# Substitutions in a nanobody designed against 4a-hydroxytetrahydrobiopterin dehydratase

The target is 4a-hydroxytetrahydrobiopterin dehydratase from Bacillaceae.

Target sequence: MSDKHKTEDQYEMVPLSQKKLDEALKQSPEWQKVSEQWIAREYKFDNYLDGVYFAKEIGEYAEERQHHPSIKIDYKKVTIKISSWRAKGITELDIEMIKDFDSIYEQ

Starting nanobody (VHH), numbered sequentially along the chain: EVQLVESGGGLVQPGGSLTLSCAASGFSVRYRSTAWYRQAPGKKRELVAGIRGNGGTNYDDSVKGRFTISRDNAKNSVYLQMNSLRAEDTAVYYCARRRYSDDGKSSFVWGQGTLVTVSS

Backbone model:
């Protein structure tokens, strides 16, 4: 499917205000601001390889969206950090993607 | 969206064989642990067989030597070969994919099930 070119063309790279970001994160309460430009969440797993496979699924999704988070694997914990570097902040794309990251984890 | 669609159930005589199929979408069976469970009327859903991401398998003692779980990564499908069927194997059989989440106790996403009836 050709979802990649739609995604690339659909989003304006306009960062959310801090107030709008706080409101958006109410719908994704496990995600936290870790700086002015970055949000992050830790995901926990019963075993190491589930974390590795989760990271792979996140990576495949990010490749489809052509927008890539930082992924860190620490044994049974995976930390995802995301930002829209060119917008110098968090955009609506980031907010949409973190909901999808959570869905992958909880499905 | 994640979907698991079972097929291959039916009526079979004792001693017979059936192959159940589970077509998966929304994830890759190559990397995710999947399993077959079954539920007879009035009983709890119980594990029958599982296959882990690394290809390792496990079976309930009641089916060892009679049932074989396998997968076809190219077709993104999981199979349960059931041989030497007995009346007590009568149940609805469910394909399930293991979830990553460690909260609560639903460790799997479930299909709709396929009925296997073993009767003379």
């Amino acid at each position: 499917m050709s979802d990649k070119h739609k995604t690339e063309d659909q989003y304006e790279m306009v960062p959310l205000s801090q107030k709008k970001l706080d409101e958006a994160l109410k719908q994704s309460p496990e995600w936290q601001k870790v700086s002015e430009q970055w949000i992050a969440r830790e995901y926990k797993f019963d075993n190491y390889l589930d974390g590795v496979y989760f990271a792979k699924e996140i990576g495949e999704y990010a490749e489809e969206r052509q927008h890539h988070p930082s992924i860190k694997i620490d044994y049974k914990k995976v930390t995802i950090k995301i930002s829209s570097w060119r917008a110098k902040g968090i955009t609506e794309l980031d907010i949409e993607m973190i909901k999808d990251f959570d869905s992958i984890y909880e499905q | 969206e994640v979907q698991l669609v079972e097929s291959g159930g039916g009526l079979v005589q004792p001693g017979g064989s059936l192959t159940l199929s589970c077509a998966a979408s929304g994830f890759s069976v190559r990397y995710r642990s999947t399993a077959w469970y079954r539920q007879a009327p009035g009983k709890k859903r119980e594990l029958v067989a599982g296959i882990r991401g690394n290809g390792g398998t496990n079976y309930d003692d009641s089916v060892k030597g009679r049932f074989t779980i396998s997968r076809d990564n190219a077709k993104n499908s999981v199979y349960l070969q059931m041989n030497s069927l007995r009346a007590e194997d009568t149940a609805v059989y469910y394909c399930a994919r293991r979830r990553y989440s460690d909260d609560g106790k639903s460790s799997f996403v479930w299909g709709q099930g396929t009925l296997v009836t073993v009767s003379s």

All structures and effects on binding are computed rather than measured.

(1) Tyr100His/Ser101Met, in CDR3, is predicted to give a worse binder. In the starting nanobody, Tyr100 lies against target Phe45, Asp50, Tyr53, Phe54 and Tyr105 and hydrogen-bonds to Glu57 and the Phe54 backbone, while binder Ser101 touches target Tyr105. The mutant cannot be placed reliably on the target. The smaller, more polar histidine may suit this aromatic site poorly, but methionine could also be responsible. The starting design remains the parent sequence.

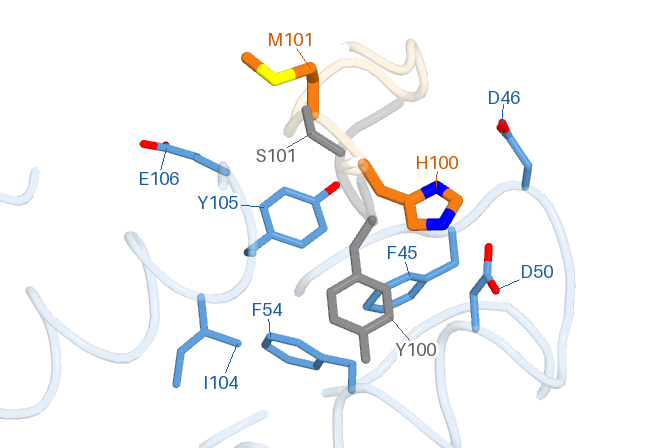
Tyr100His/Ser101Met laid onto the earlier pose, with old side chains gray, new ones orange and target residues, including Phe45, Phe54 and Tyr105, blue. The close-ups each come from a single predicted structure, whose polar contacts are dashed; some don't hold up in repeat predictions, and the text doesn't count them.

(2) With Ser101Ala, the nanobody is predicted to bind more tightly. Alanine keeps the contact with target Tyr105 and adds a backbone-to-backbone hydrogen bond to it. The binder's Asp102 backbone also bonds to that tyrosine, and binder Arg32 reaches the backbones of target Ile104 and Gln107, although binder Tyr31 leaves target Tyr53. A small nonpolar side chain may let the two main chains settle together. The substitution is retained.

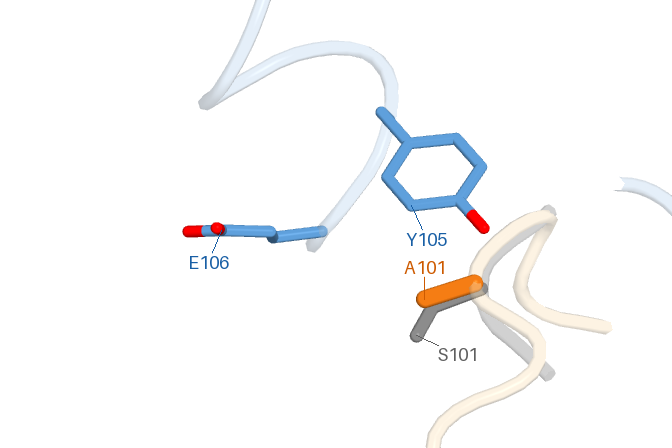
Ser101Ala beside target Tyr105 and Glu106.

(3) Once Tyr31Phe/Arg98Pro is made, a looser grip is expected. In CDR1, residue 31 gives up target Lys56, Glu57 and Glu60, including a hydrogen bond to the last, for Tyr53. In CDR3, proline removes salt bridges to target Asp46 and Asp50. Binder Arg32 also loses both bonds to the target backbone. Any of these polar losses could contribute, and the parent sequence stands.

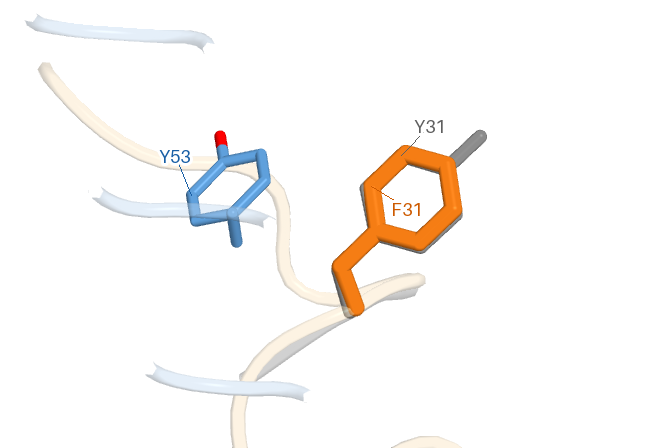
Tyr31Phe near target Tyr53, with the old binder laid onto the new pose.

(4) Introduced into CDR1, Ser28Asp improves predicted affinity. Neither side chain contacts the target steadily, and binder Tyr100 loses its packing against target Glu57, so the contacts do not explain the gain. The mutant becomes the parent sequence.

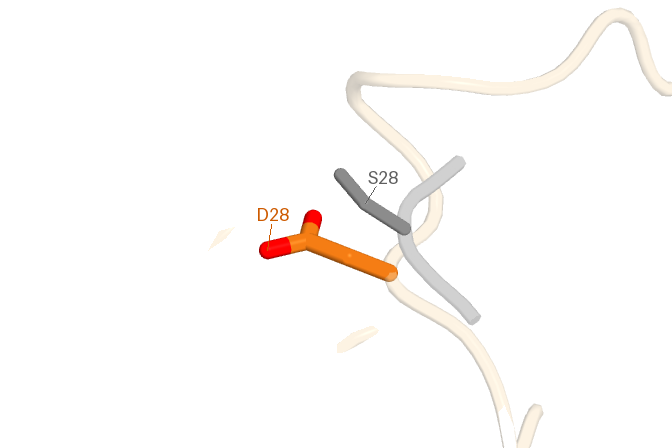
Ser28Asp, with no target residue close enough to be drawn.

(5) Arg52Asp/Asn54Leu, in CDR2, is modelled as a better binder. Arg52 has no stable partner, whereas aspartate touches and hydrogen-bonds to target Tyr53. Asn54 only grazes that tyrosine, whereas leucine rests against both it and target Lys56. Fuller engagement of this helix plausibly explains the gain, though the two contributions cannot be separated. Both are carried forward.

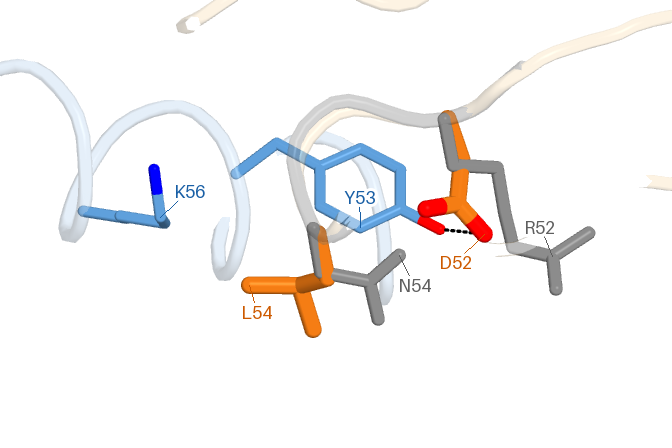
Arg52Asp/Asn54Leu near target Tyr53 and Lys56, with the old binder laid onto the new pose.

(6) With Arg30Ser, computed binding is much like that of the parent sequence. Either CDR1 side chain merely brushes target Lys56, suggesting that length and charge matter little here. The substitution is not retained.

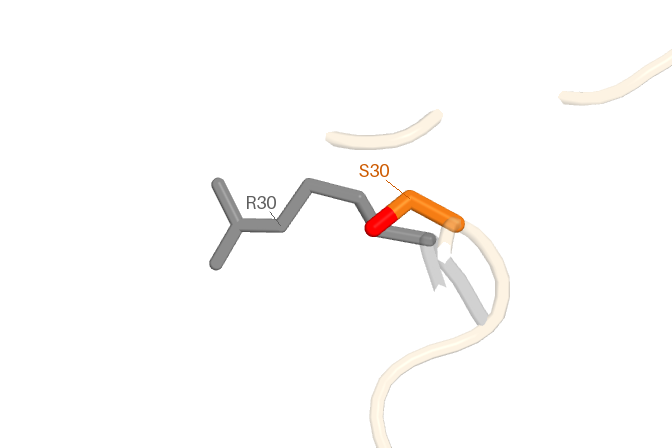
Arg30Ser, with no target residue near enough to show.

(7) Once Asp102Ser/Ser106Gly is made, the binder is expected to hold about as tightly as before. Serine at 102 replaces a like-charge approach to target Asp46 with a hydrogen bond and preserves contacts with Phe45 and Tyr105. Binder residue 106 has no steady contact in either form. Two losses may offset the new bond: binder Asp52 no longer hydrogen-bonds to target Tyr53, and binder Arg98 stops packing against target Asp50. The parent sequence is unchanged.

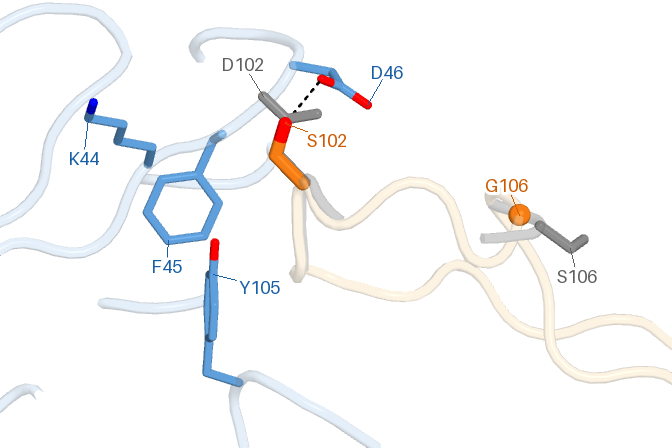
Asp102Ser/Ser106Gly with target Lys44, Phe45, Asp46 and Tyr105.

(8) Introduced into CDR3, Asp103Ser severely compromises predicted affinity. Neither residue contacts the target steadily, yet binder Arg98 and Asp102 lose their packing against target Asp50 and Phe45, respectively. Asp103 may therefore support the shape of the loop, and it stays in place.

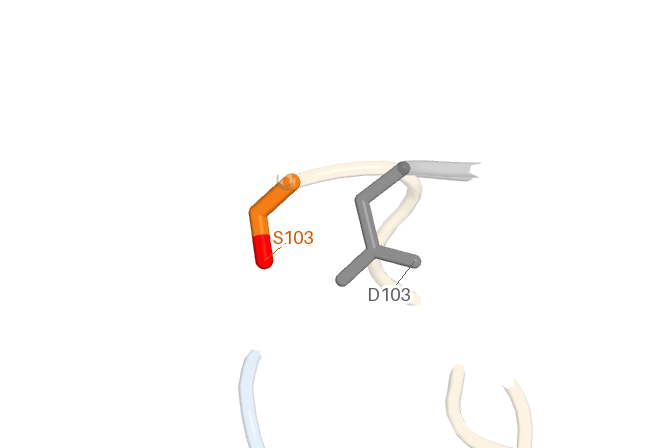
Asp103Ser, with no target residue close enough to be drawn.

(9) Arg98His/Asp102Tyr is predicted to give a far worse binder. Histidine forfeits the salt bridge to target Asp50, while tyrosine spreads over target Lys44, Phe45 and Asp46. Binder Tyr31 moves from target Glu57 and Glu60 to Tyr53 and Lys56, and framework Val2 leaves target Gln107. The lost charge pair, the added bulk or both may be responsible. Neither substitution is kept.

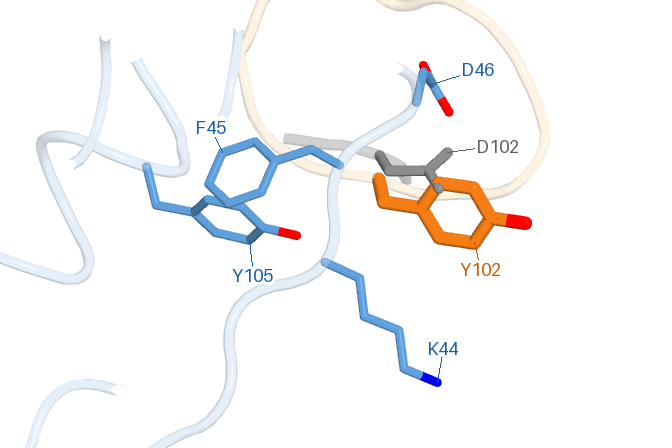
Asp102Tyr with target Lys44, Phe45, Asp46 and Tyr105.

(10) With Gly53Lys/Asp102Glu, modelled binding is looser. Where glycine makes only glancing contact, lysine reaches target Leu49 and Tyr53 and forms a salt bridge with Asp50. Glutamate bonds to the backbone of target Asp46 but remains near its negative charge, and the backbone hydrogen bond to target Tyr105 disappears. Binder Tyr31 and Val2 lose the same contacts as in mutant 9. These costs apparently outweigh the additions, and the mutant is dropped.

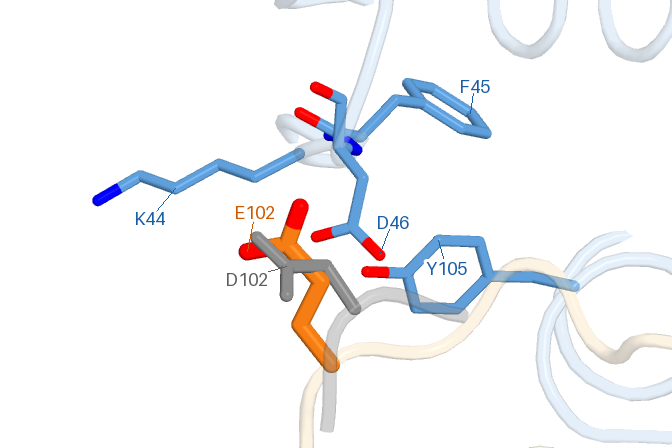
Asp102Glu with target Lys44, Phe45, Asp46 and Tyr105.

(11) Once Tyr31Ile/Asp102Ser is made, a tighter grip is predicted. Serine again exchanges likely repulsion from target Asp46 for a hydrogen bond. Tyr31 lies against target Glu57 and Glu60, whereas isoleucine only skims Glu57. The pose shifts: binder Arg32 settles against target Glu57 and Ile104, the binder's Ser33 backbone bonds to that glutamate, and binder Asp52 leaves target Tyr53. Because mutant 7 also contains Asp102Ser and is neutral, the gain cannot be assigned to serine alone. Both substitutions enter the parent sequence.

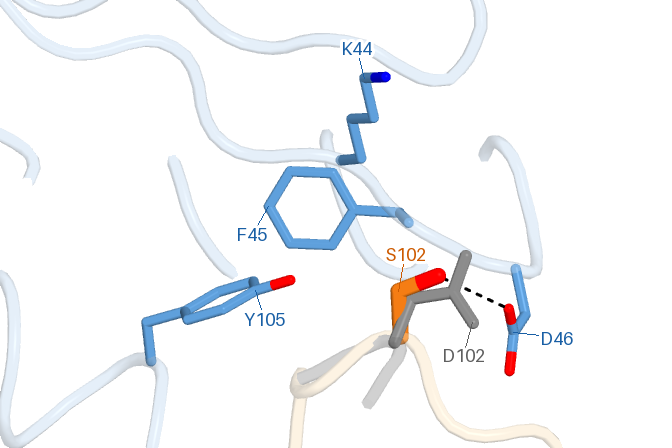
Asp102Ser with target Lys44, Phe45, Asp46 and Tyr105.

(12) Introduced together, Arg97Thr/Tyr100Phe greatly reduces computed affinity. Phenylalanine keeps all the packing of tyrosine and gains a main-chain bond to target Glu106, but lacks the hydroxyl that bonds to Glu57. Threonine loses the arginine's bond to the target Gln107 backbone. Binder Arg32 also loses its salt bridge to target Glu57. New contacts, including a bridge from binder Arg30 to target Glu64, seem not to compensate. Neither substitution can be singled out, and both are discarded.

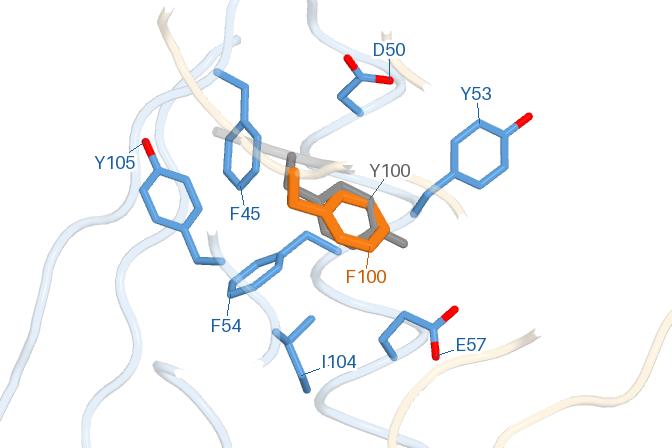
Tyr100Phe among target residues including Phe45, Tyr53, Phe54, Glu57 and Tyr105.

(13) Asp52Trp is modelled as a much worse binder. In the parent sequence, the aspartate now lies against target Glu60 despite their like charges. Tryptophan finds no stable contact, the pose shifts, and the backbones of binder Ser33 and Gly53 lose their bonds to target Glu57 and Glu60, respectively. The large ring probably cannot be accommodated in the parent pose. Asp52 is kept.

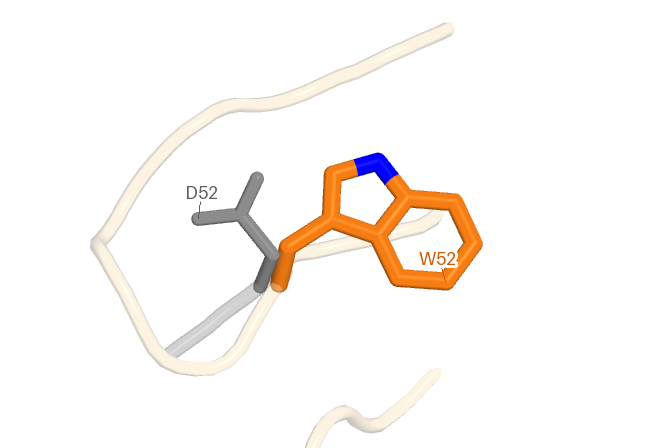
Asp52Trp, with the old binder laid onto the new pose and no target residue near enough to show.

(14) With Tyr100Arg, the nanobody is predicted to bind far more loosely. Tyrosine occupies a largely hydrophobic site lined by target Phe45, Tyr53, Phe54, Ile104 and Tyr105, and the arginine mutant yields no dependable pose. A flexible, charged side chain is probably a poor replacement for the ring, consistent with mutant 1. The parent sequence stands.

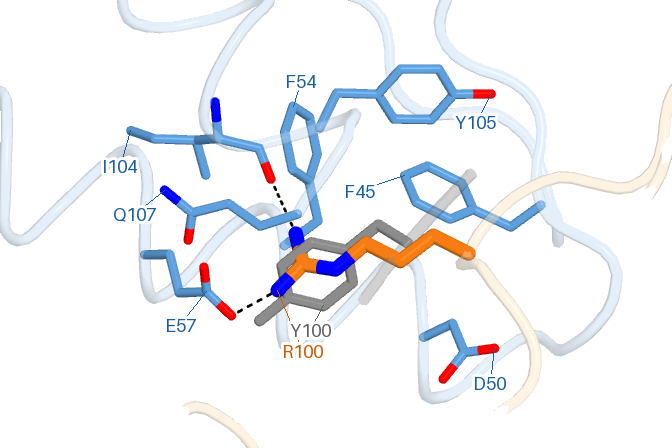
Tyr100Arg with target residues including Phe45, Phe54, Ile104 and Tyr105.

(15) Once Leu54Ser/Ser102His is made, a much weaker hold is expected. Serine at 54 abandons the leucine's packing against target Glu60 and Glu64, and the neighbouring binder Gly53 loses its bond to target Glu60. Histidine touches target Tyr105 and bonds to Asp46 through its own backbone, but loses the Phe45 contact and the hydrogen bond to Tyr105. Either loop could account for the decline, and the mutant is not kept.

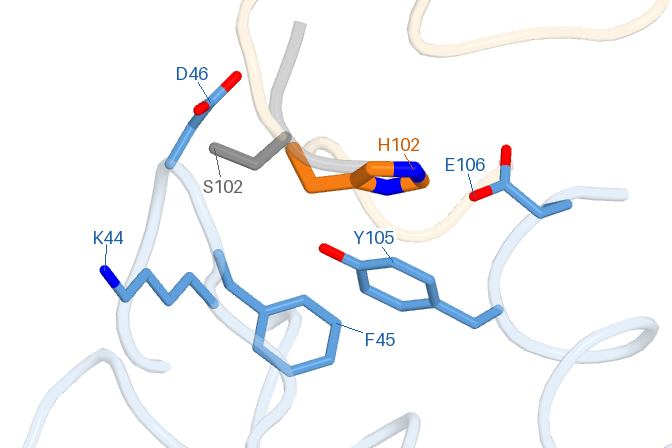
Ser102His with target Lys44, Phe45, Asp46, Tyr105 and Glu106.

(16) Introduced into CDR3, Ser107Gly leaves predicted affinity roughly conserved. The serine's hydrogen bond to target Asp50 is lost, as is the bond from the binder's Asp103 backbone to target Asp46. In possible compensation, binder Arg98 forms a salt bridge with target Asp50, and binder Arg32 and Arg99 bond to the target's C-terminal backbone. The parent sequence is unchanged.

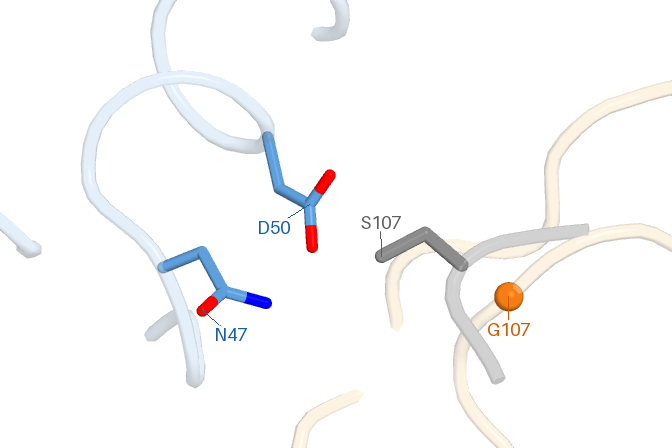
Ser107Gly beside target Asn47 and Asp50.

(17) Gly104Tyr is predicted to give a far worse binder. The glycine backbone hydrogen-bonds to target Asp46, whereas tyrosine makes no lasting contact. Glycine permits backbone angles that are unfavorable for other residues, and CDR3 may need these to approach the target loop. The substitution is discarded.

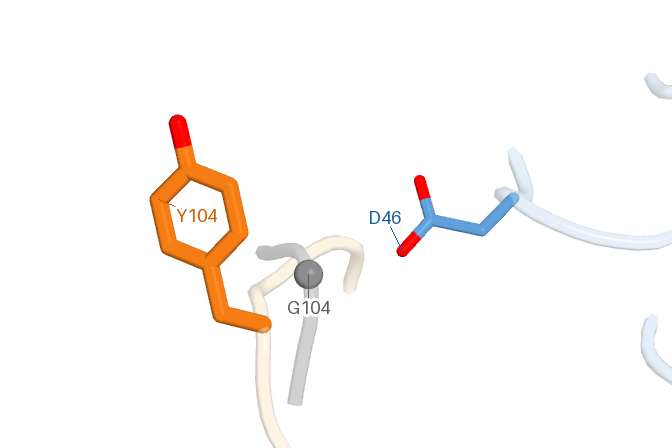
Gly104Tyr near target Asp46.

The best design overall is mutant 11, which carries Ser28Asp/Tyr31Ile/Arg52Asp/Asn54Leu/Ser101Ala/Asp102Ser. It is predicted to bind far better than the starting nanobody, and its interface is modelled with confidence.

Final sequence: EVQLVESGGGLVQPGGSLTLSCAASGFDVRIRSTAWYRQAPGKKRELVAGIDGLGGTNYDDSVKGRFTISRDNAKNSVYLQMNSLRAEDTAVYYCARRRYASDGKSSFVWGQGTLVTVSS

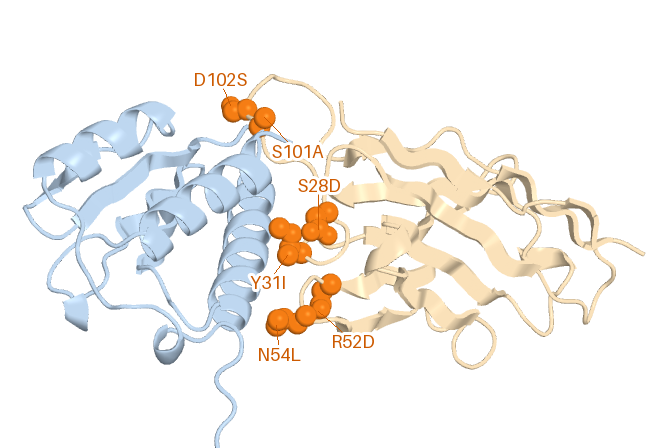
The final complex, with the target pale blue, the binder pale orange and side chains that differ from the start as orange spheres.

Against this target, the predictions favor a CDR3 built around Tyr100, whose ring sits among target Phe45, Tyr53, Phe54, Ile104 and Tyr105 and whose hydroxyl reaches Glu57. Small residues are preferred after it: alanine at 101 for backbone pairing with target Tyr105, and serine at 102 and glycine at 104 for hydrogen bonds to target Asp46. Binder Asp103 appears important, perhaps for loop shape. Arginines at 97 and 98, which contact target Gln107 and Tyr53 respectively, seem worth keeping, although each is replaced only in a double mutant.

Along the target helix bearing Glu57, Glu60 and Glu64, the favored binder supplies a salt bridge from Arg32, backbone hydrogen bonds from Ser33 and Gly53, a compact residue at 52 and a leucine for packing at 54. Aspartate at 28 is also favored, for no evident structural reason, while positions 30 and 107 tolerate the smaller residues tried. The predictions disfavor arginine at 100, serine at 103 and bulky rings at 52 or 104, and, on the evidence of double mutants only, larger side chains at 102, even where these add contacts.